The target is an ABM domain-containing protein from a candidate division KSB1 bacterium.

Target sequence: MTILKLTVFIKPQKRTEFLQAMQSLILAAPPELGCLERAVYQRIDDENAYCCVQIWESQEKMAAHVNTDRFKALLGAIQVLGEKNELSQSVLYPLKAKAEIRP

Starting binder: MSEEELEEKKKELKESADYYYKFAKEGYKIYVNIKLKKGEISEEELKEKLKSFRREKKDVFIEKFKKKGYELGLSEEILKEEMEEVTQ

Every structure and outcome here is a computed prediction, and no affinity has been measured.

Trial 1: what happens when binder Phe23 goes to Trp and Gly27 to Pro?

Result: the modelled interaction gets much weaker. In the starting binder's first helix, Phe23 rests against target Lys72 and Leu75, while Gly27 skims Lys72, Ala73 and Gly76. The variant cannot be placed reliably. Proline tends to disrupt helices and tryptophan needs extra room, so either could be responsible.

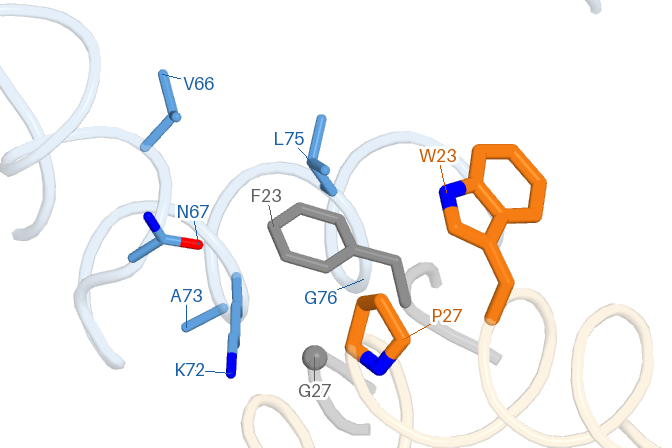
Phe23 to Trp and Gly27 to Pro near target Lys72, Ala73, Leu75 and Gly76, with old side chains gray, new ones orange and target residues blue. Only one of the repeated predictions is pictured each time, with dashes for its possible hydrogen bonds; a bond that most other predictions lack is treated as absent in the text.

Trial 2: how does the binder take Ile30 to Met with Ile34 to Leu?

Result: the pair is predicted to be very damaging. Ile30 sits against target Asp69, Lys72 and Ala73, and Ile34 grazes Leu25 and Ala73. Both replacements are hydrophobic, yet no dependable binding mode emerges, so shape may matter at one or both positions.

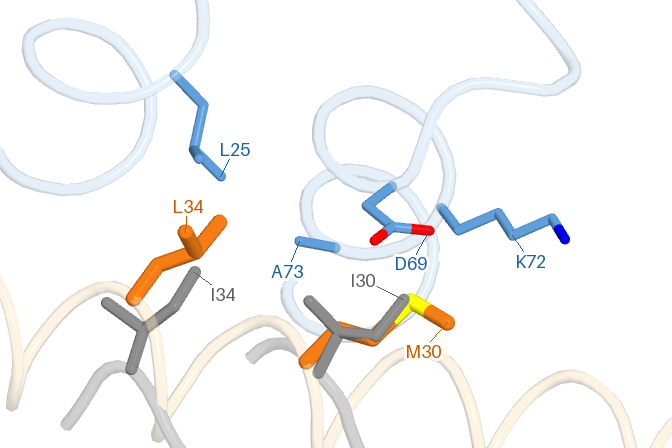
Ile30 to Met and Ile34 to Leu beside target Leu25, Asp69, Lys72 and Ala73.

Trial 3: what about Lys35 to Arg with Glu63 to Asn?

Result: the modelled interaction gets stronger, and this becomes the running best. Lys35 formed a salt bridge with target Glu17, whereas Arg35 lies against Gln20 and hydrogen bonds to it. In the second helix, Asn63 brushes target Glu83, where Glu63 had no lasting contact. Removing a negative charge there may help.

The binder also shifts. Its Tyr28 gains a hydrogen bond to target Glu17, and its Tyr31 and Ile34 meet Leu25, while Phe23 eases off Lys72 and Phe53 off Gln79. Neither swap can take the credit alone.

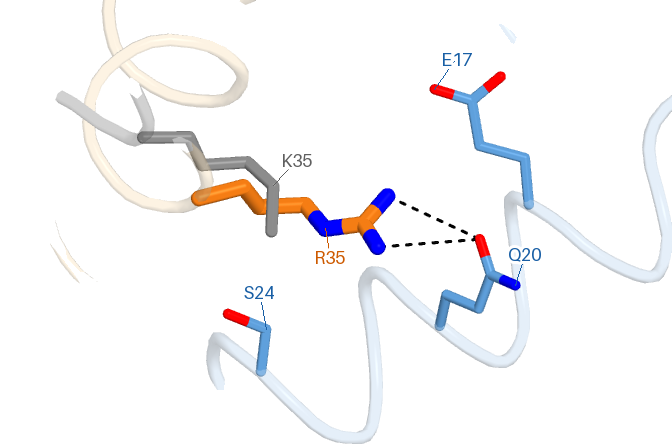
Lys35 to Arg near target Glu17, Gln20 and Ser24, with the old binder overlaid on the new pose.

Trial 4: what comes of Ile34 to Tyr with Lys64 to Asn?

Result: the swaps are predicted to be tolerated, but with no clear gain they are not kept. Tyr34 leans on target Leu25 as isoleucine did, and Asn64 gives up a faint contact with Gln79. Binder Val60 reaches target Val80, while binder Lys38 loses both a hydrogen bond to the Ser24 backbone and an unfavorable closeness to Arg70. These changes may roughly cancel.

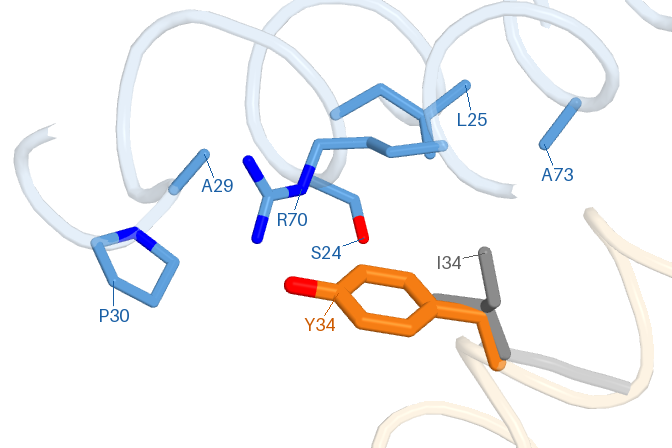
Ile34 to Tyr near target Ser24, Leu25, Arg70 and Ala73.

Trial 5: what does Gly27 to Phe do?

Result: it is predicted to destabilize the complex severely. Gly27 faces target Lys72, Ala73 and Gly76, and the variant has no trustworthy placement. Having no side chain, glycine probably lets the two helices approach more closely than a ring would allow.

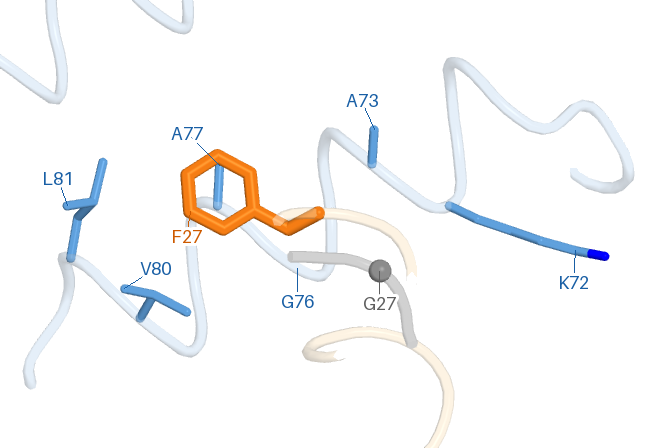
Gly27 to Phe facing target Lys72, Ala73, Gly76 and Ala77.

Trial 6: how does Asn33 to Glu fare?

Result: the modelled interaction weakens sharply. Asn33, in the first helix, has no regular partner on the target, yet with glutamate there the binder's position becomes uncertain. The contacts do not explain this.

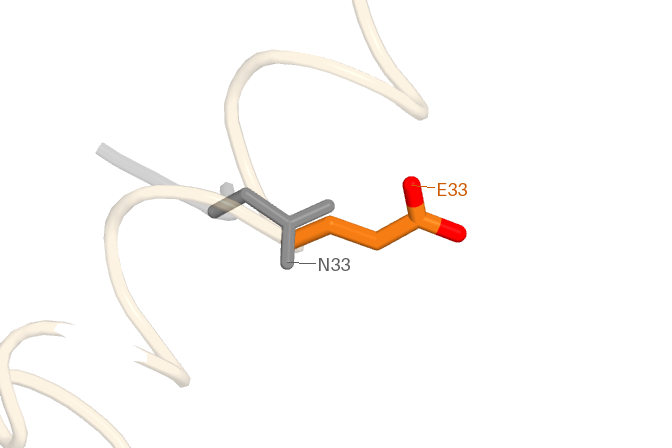
Asn33 to Glu, overlaid on the earlier design's pose, with no target residue close enough to draw.

Trial 7: and Gly27 to Leu?

Result: this swap is predicted to be highly damaging. The light contact with target Lys72, Ala73 and Gly76 gives way to an unreliable model of the complex. Leucine suits helices well, so crowding is a likelier cause than a broken helix, as with phenylalanine.

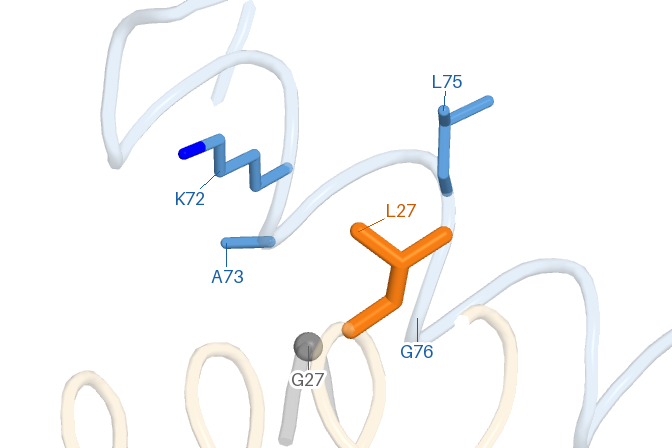
Gly27 to Leu facing target Lys72, Ala73, Leu75 and Gly76.

Trial 8: what follows from Lys57 to Ser with Lys64 to Met?

Result: the modelled interaction gets much stronger, giving a new running best. Lys57 had lost its initial hold on target Gln79, and the shorter Ser57 now nestles against that residue. Met64 drops the faint Gln79 contact of Lys64.

Elsewhere, binder Tyr20 hydrogen bonds to Gln79, and Arg35 trades its Gln20 hydrogen bond for packing and a salt bridge with Glu17. Tyr28 loses its bond to Glu17, and Ile34 leaves Leu25. Shedding lysines near Gln79 may let the second helix seat better, though the two effects cannot be separated.

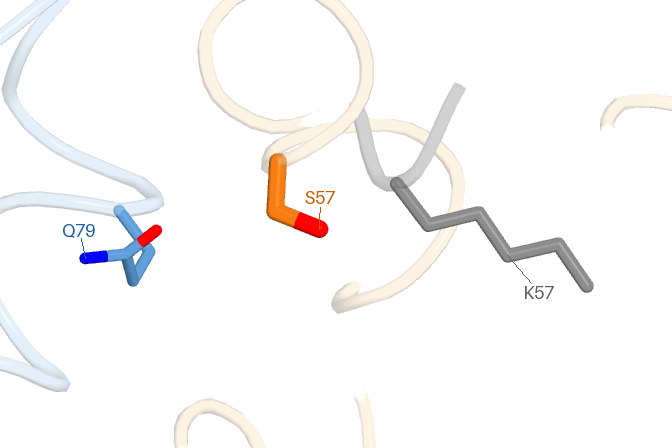
Lys57 to Ser beside target Gln79, with the old binder overlaid on the new pose.

Trial 9: where do Glu40 to Ala and Glu56 to Val lead?

Result: together they are predicted to destabilize the complex greatly. Binder Glu40, in a loop, only grazed target Gln20, and Ala40 has no regular contact. Glu56, in the second helix, had a salt bridge with Lys14, a backbone hydrogen bond with Lys11 and contact with Val80. The binder now sits differently, with Val56 just brushing Asp69. Losing an acid that faces target lysines is the likelier cause.

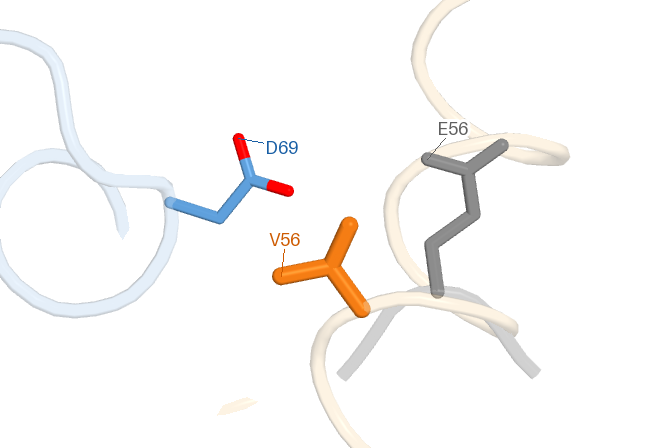
Glu56 to Val near target Asp69, with the old binder overlaid on the new pose.

Trial 10: what is the effect of Ile30 to Leu with Glu56 to Ala?

Result: the modelled interaction gets weaker. Leu30 keeps isoleucine's contacts with target Asp69, Lys72 and Ala73, but Ala56 loses the salt bridge and hydrogen bond and hardly reaches Lys11 and Val80. Binder Asp59, Val60 and Asn63 also lose contacts with the target strand at Glu83 and Lys84. This suggests, without isolating it, that Glu56 steadies the second helix on the target.

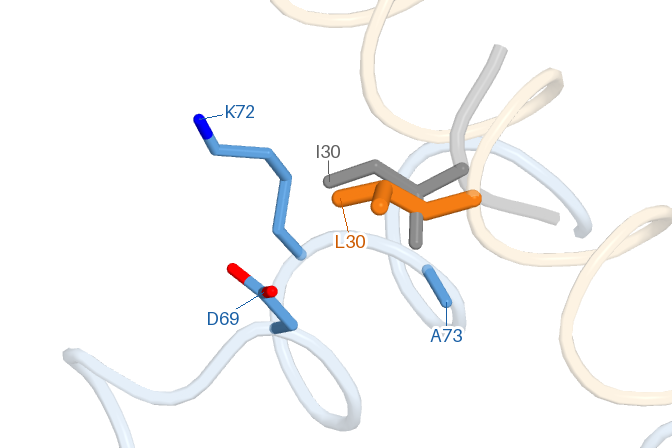
Ile30 to Leu against target Asp69, Lys72 and Ala73.

Trial 11: what happens with Phe23 to Asn?

Result: the swap is predicted to be tolerated, and the running best stands. Phe23 lies against target Lys72 in that design, while Asn23 makes no persistent contact. The ring apparently contributes little.

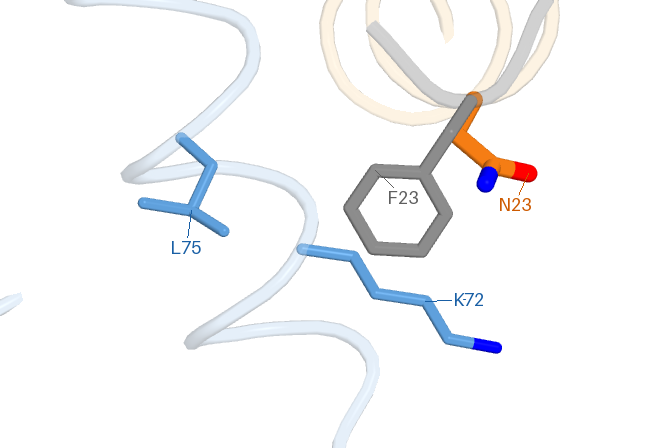
Phe23 to Asn near target Lys72 and Leu75.

Trial 12: how about Tyr20 to Arg?

Result: the modelled interaction is essentially unchanged, and Tyr20 stays. Arginine gives up tyrosine's packing and hydrogen bond with target Gln79, while binder Lys67 gains a salt bridge with Glu86. Either this compensates or the tyrosine matters little.

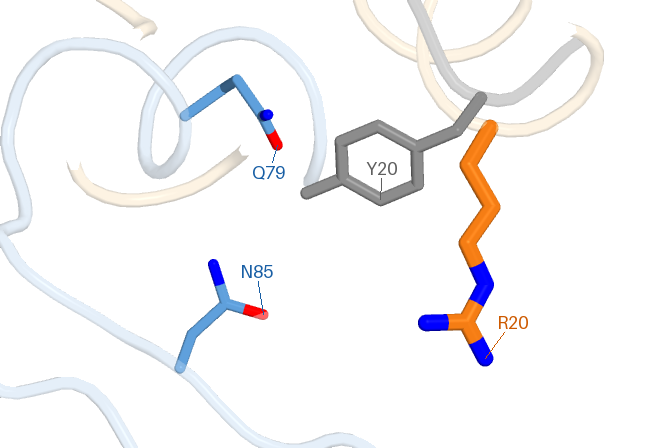
Tyr20 to Arg near target Gln79 and Asn85.

Trial 13: what do Gly27 to Tyr and Tyr31 to Arg do together?

Result: a large weakening of the interaction is predicted, with no credible docked arrangement. Tyr31 covered target Ala21, Leu25, Ala73 and Ala77 and hydrogen bonded to Glu17. Arginine brings charge to that nonpolar patch, while Tyr27 puts a ring in the narrow space by Lys72, Ala73 and Gly76. Either might be enough.

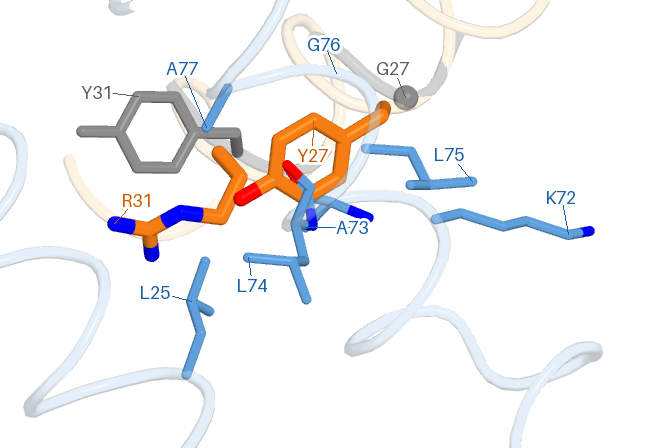
Gly27 to Tyr and Tyr31 to Arg near target Leu25, Lys72, Ala73, Gly76 and Ala77, overlaid on the earlier design's pose.

Trial 14: how do Ile30 to Val and Glu56 to Leu fare?

Result: the pair is predicted to be severely damaging, and the binder's placement is unresolved. Valine offers less surface to target Asp69, Lys72 and Ala73, and leucine cannot replace the Glu56 salt bridge with Lys14. Both helices may lose support at once.

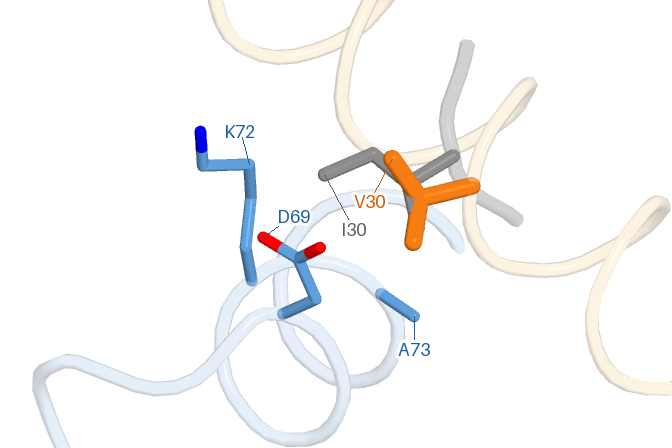
Ile30 to Val beside target Asp69, Lys72 and Ala73.

Trial 15: what comes of Tyr31 to Phe with Ser57 to His?

Result: the modelled interaction becomes far weaker, and the new contacts cannot be read reliably. Phenylalanine keeps the ring but lacks the hydroxyl that bonded to target Glu17. Histidine adds bulk where Ser57 fitted against Gln79. Both are plausible causes, so this does not show that the hydroxyl is essential.

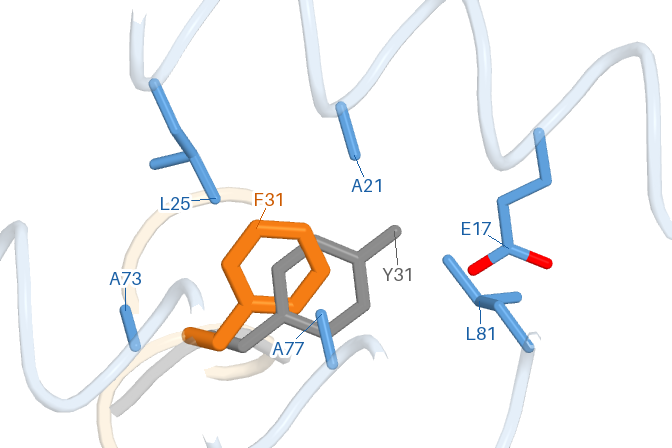
Tyr31 to Phe near target Glu17, Ala21, Leu25, Ala73 and Ala77, overlaid on the earlier design's pose.

Trial 16: what about Tyr28 to Trp with Phe53 to Ser?

Result: these swaps are predicted to destabilize the complex. Tyr28 lay against target Gly76 and Val80, and the larger Trp28 spreads over Glu17, Ala77, Val80 and Leu81. Ser53 only skims Val80, where Phe53 pressed against both it and Gln79.

In the first helix, Phe23 gains contact with target Leu75, Tyr31 with Glu17 and Ile34 with Leu25. However, Arg35 loses its packing with Glu17, Glu56 its bond to Lys11 and Ser57 its contact with Gln79. The second helix's losses may outweigh the gains.

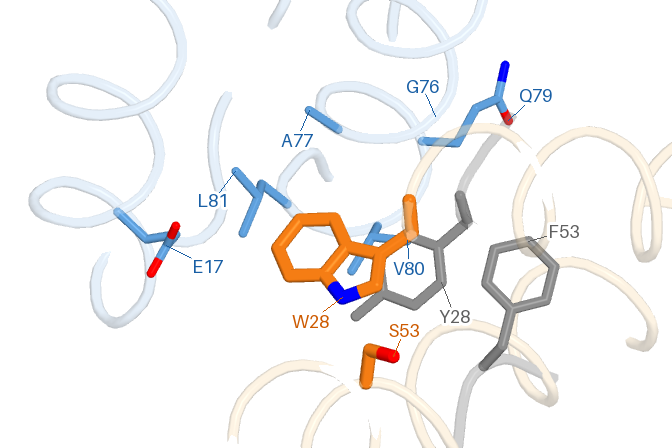
Tyr28 to Trp and Phe53 to Ser around target Glu17, Gly76, Ala77, Gln79, Val80 and Leu81.

Trial 17: what does Tyr31 to Lys do?

Result: on its own, this swap is predicted to be very damaging, leaving no well-defined complex. Lysine could in principle pair with target Glu17, but a flexible, charged chain is probably a poor substitute for a ring covering Ala21, Leu25, Ala73 and Ala77.

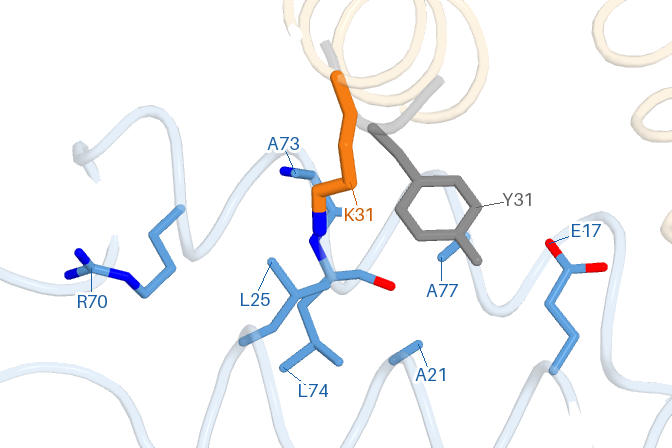
Tyr31 to Lys near target Glu17, Ala21, Leu25, Ala73 and Ala77, overlaid on the earlier design's pose.

Trial 18: what happens when Val60 goes to Ser?

Result: the swap is predicted to be advantageous and is kept. Val60 rested against target Gln79 and Glu83, with a backbone-to-backbone hydrogen bond to Glu83. Ser60 retains that bond and the Gln79 contact, and adds hydrogen bonds to the backbone of Gln79 and Gly82. A small hydroxyl group seems to suit the backbone exposed where the target helix ends. Binder Asn63 also gains a hydrogen bond to the Glu83 backbone and Lys67 a salt bridge with Glu86, while Phe53 slips off Gln79.

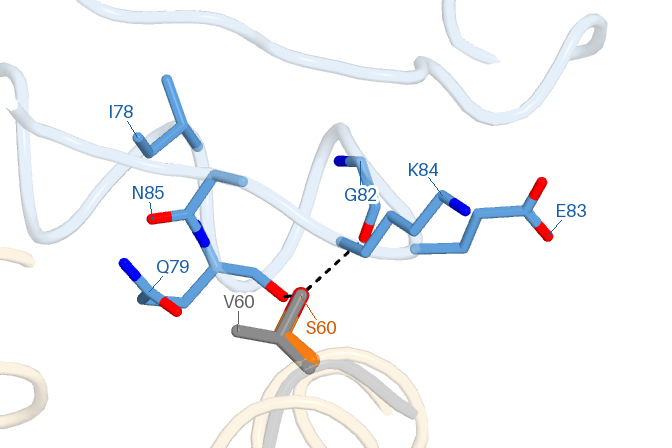
Val60 to Ser beside target Gln79, Gly82, Glu83 and Lys84.

The best design overall carries Lys35 to Arg, Lys57 to Ser, Val60 to Ser, Glu63 to Asn and Lys64 to Met. Its modelled interaction is much stronger than the starting binder's, and its interface is predicted with confidence.

Final binder: MSEEELEEKKKELKESADYYYKFAKEGYKIYVNIRLKKGEISEEELKEKLKSFRRESKDSFINMFKKKGYELGLSEEILKEEMEEVTQ

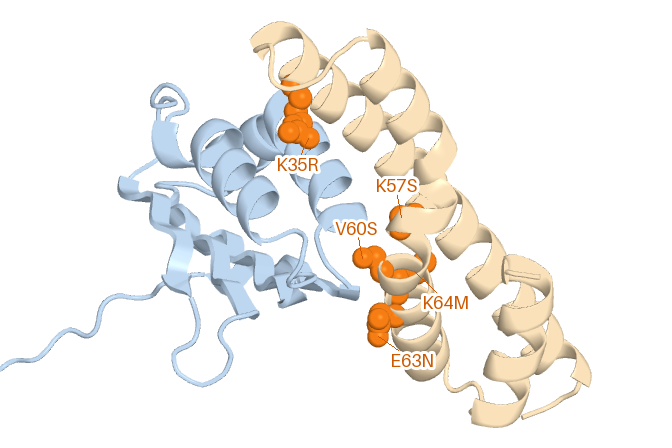
The final complex, with the target pale blue, the binder pale orange and side chains that differ from the start as orange spheres.

Against this target, the predictions favor a first helix lying close along target Asp69 to Val80. Binder Gly27 appears to provide the clearance, and Tyr31 provides a ring for the nonpolar patch around Leu25 and Ala77, plus a hydroxyl for Glu17. Hydrophobic Ile30 and aromatic Tyr28 flank them, and Arg35 pairs with Glu17. Binder positions 20 and 23 look more forgiving.

On the second helix, the predictions favor small polar side chains near target Gln79 to Glu83: Ser60, whose benefit was isolated, along with Ser57 and Asn63, which each arrived with another swap. They also support keeping an acid at binder position 56, facing target Lys11 and Lys14, and Phe53 against Val80, though both were changed only in pairs. The swaps to avoid are bulky residues at binder position 27, a positive charge in place of Tyr31, nonpolar replacements for Glu56 and, for reasons the contacts leave open, glutamate at position 33.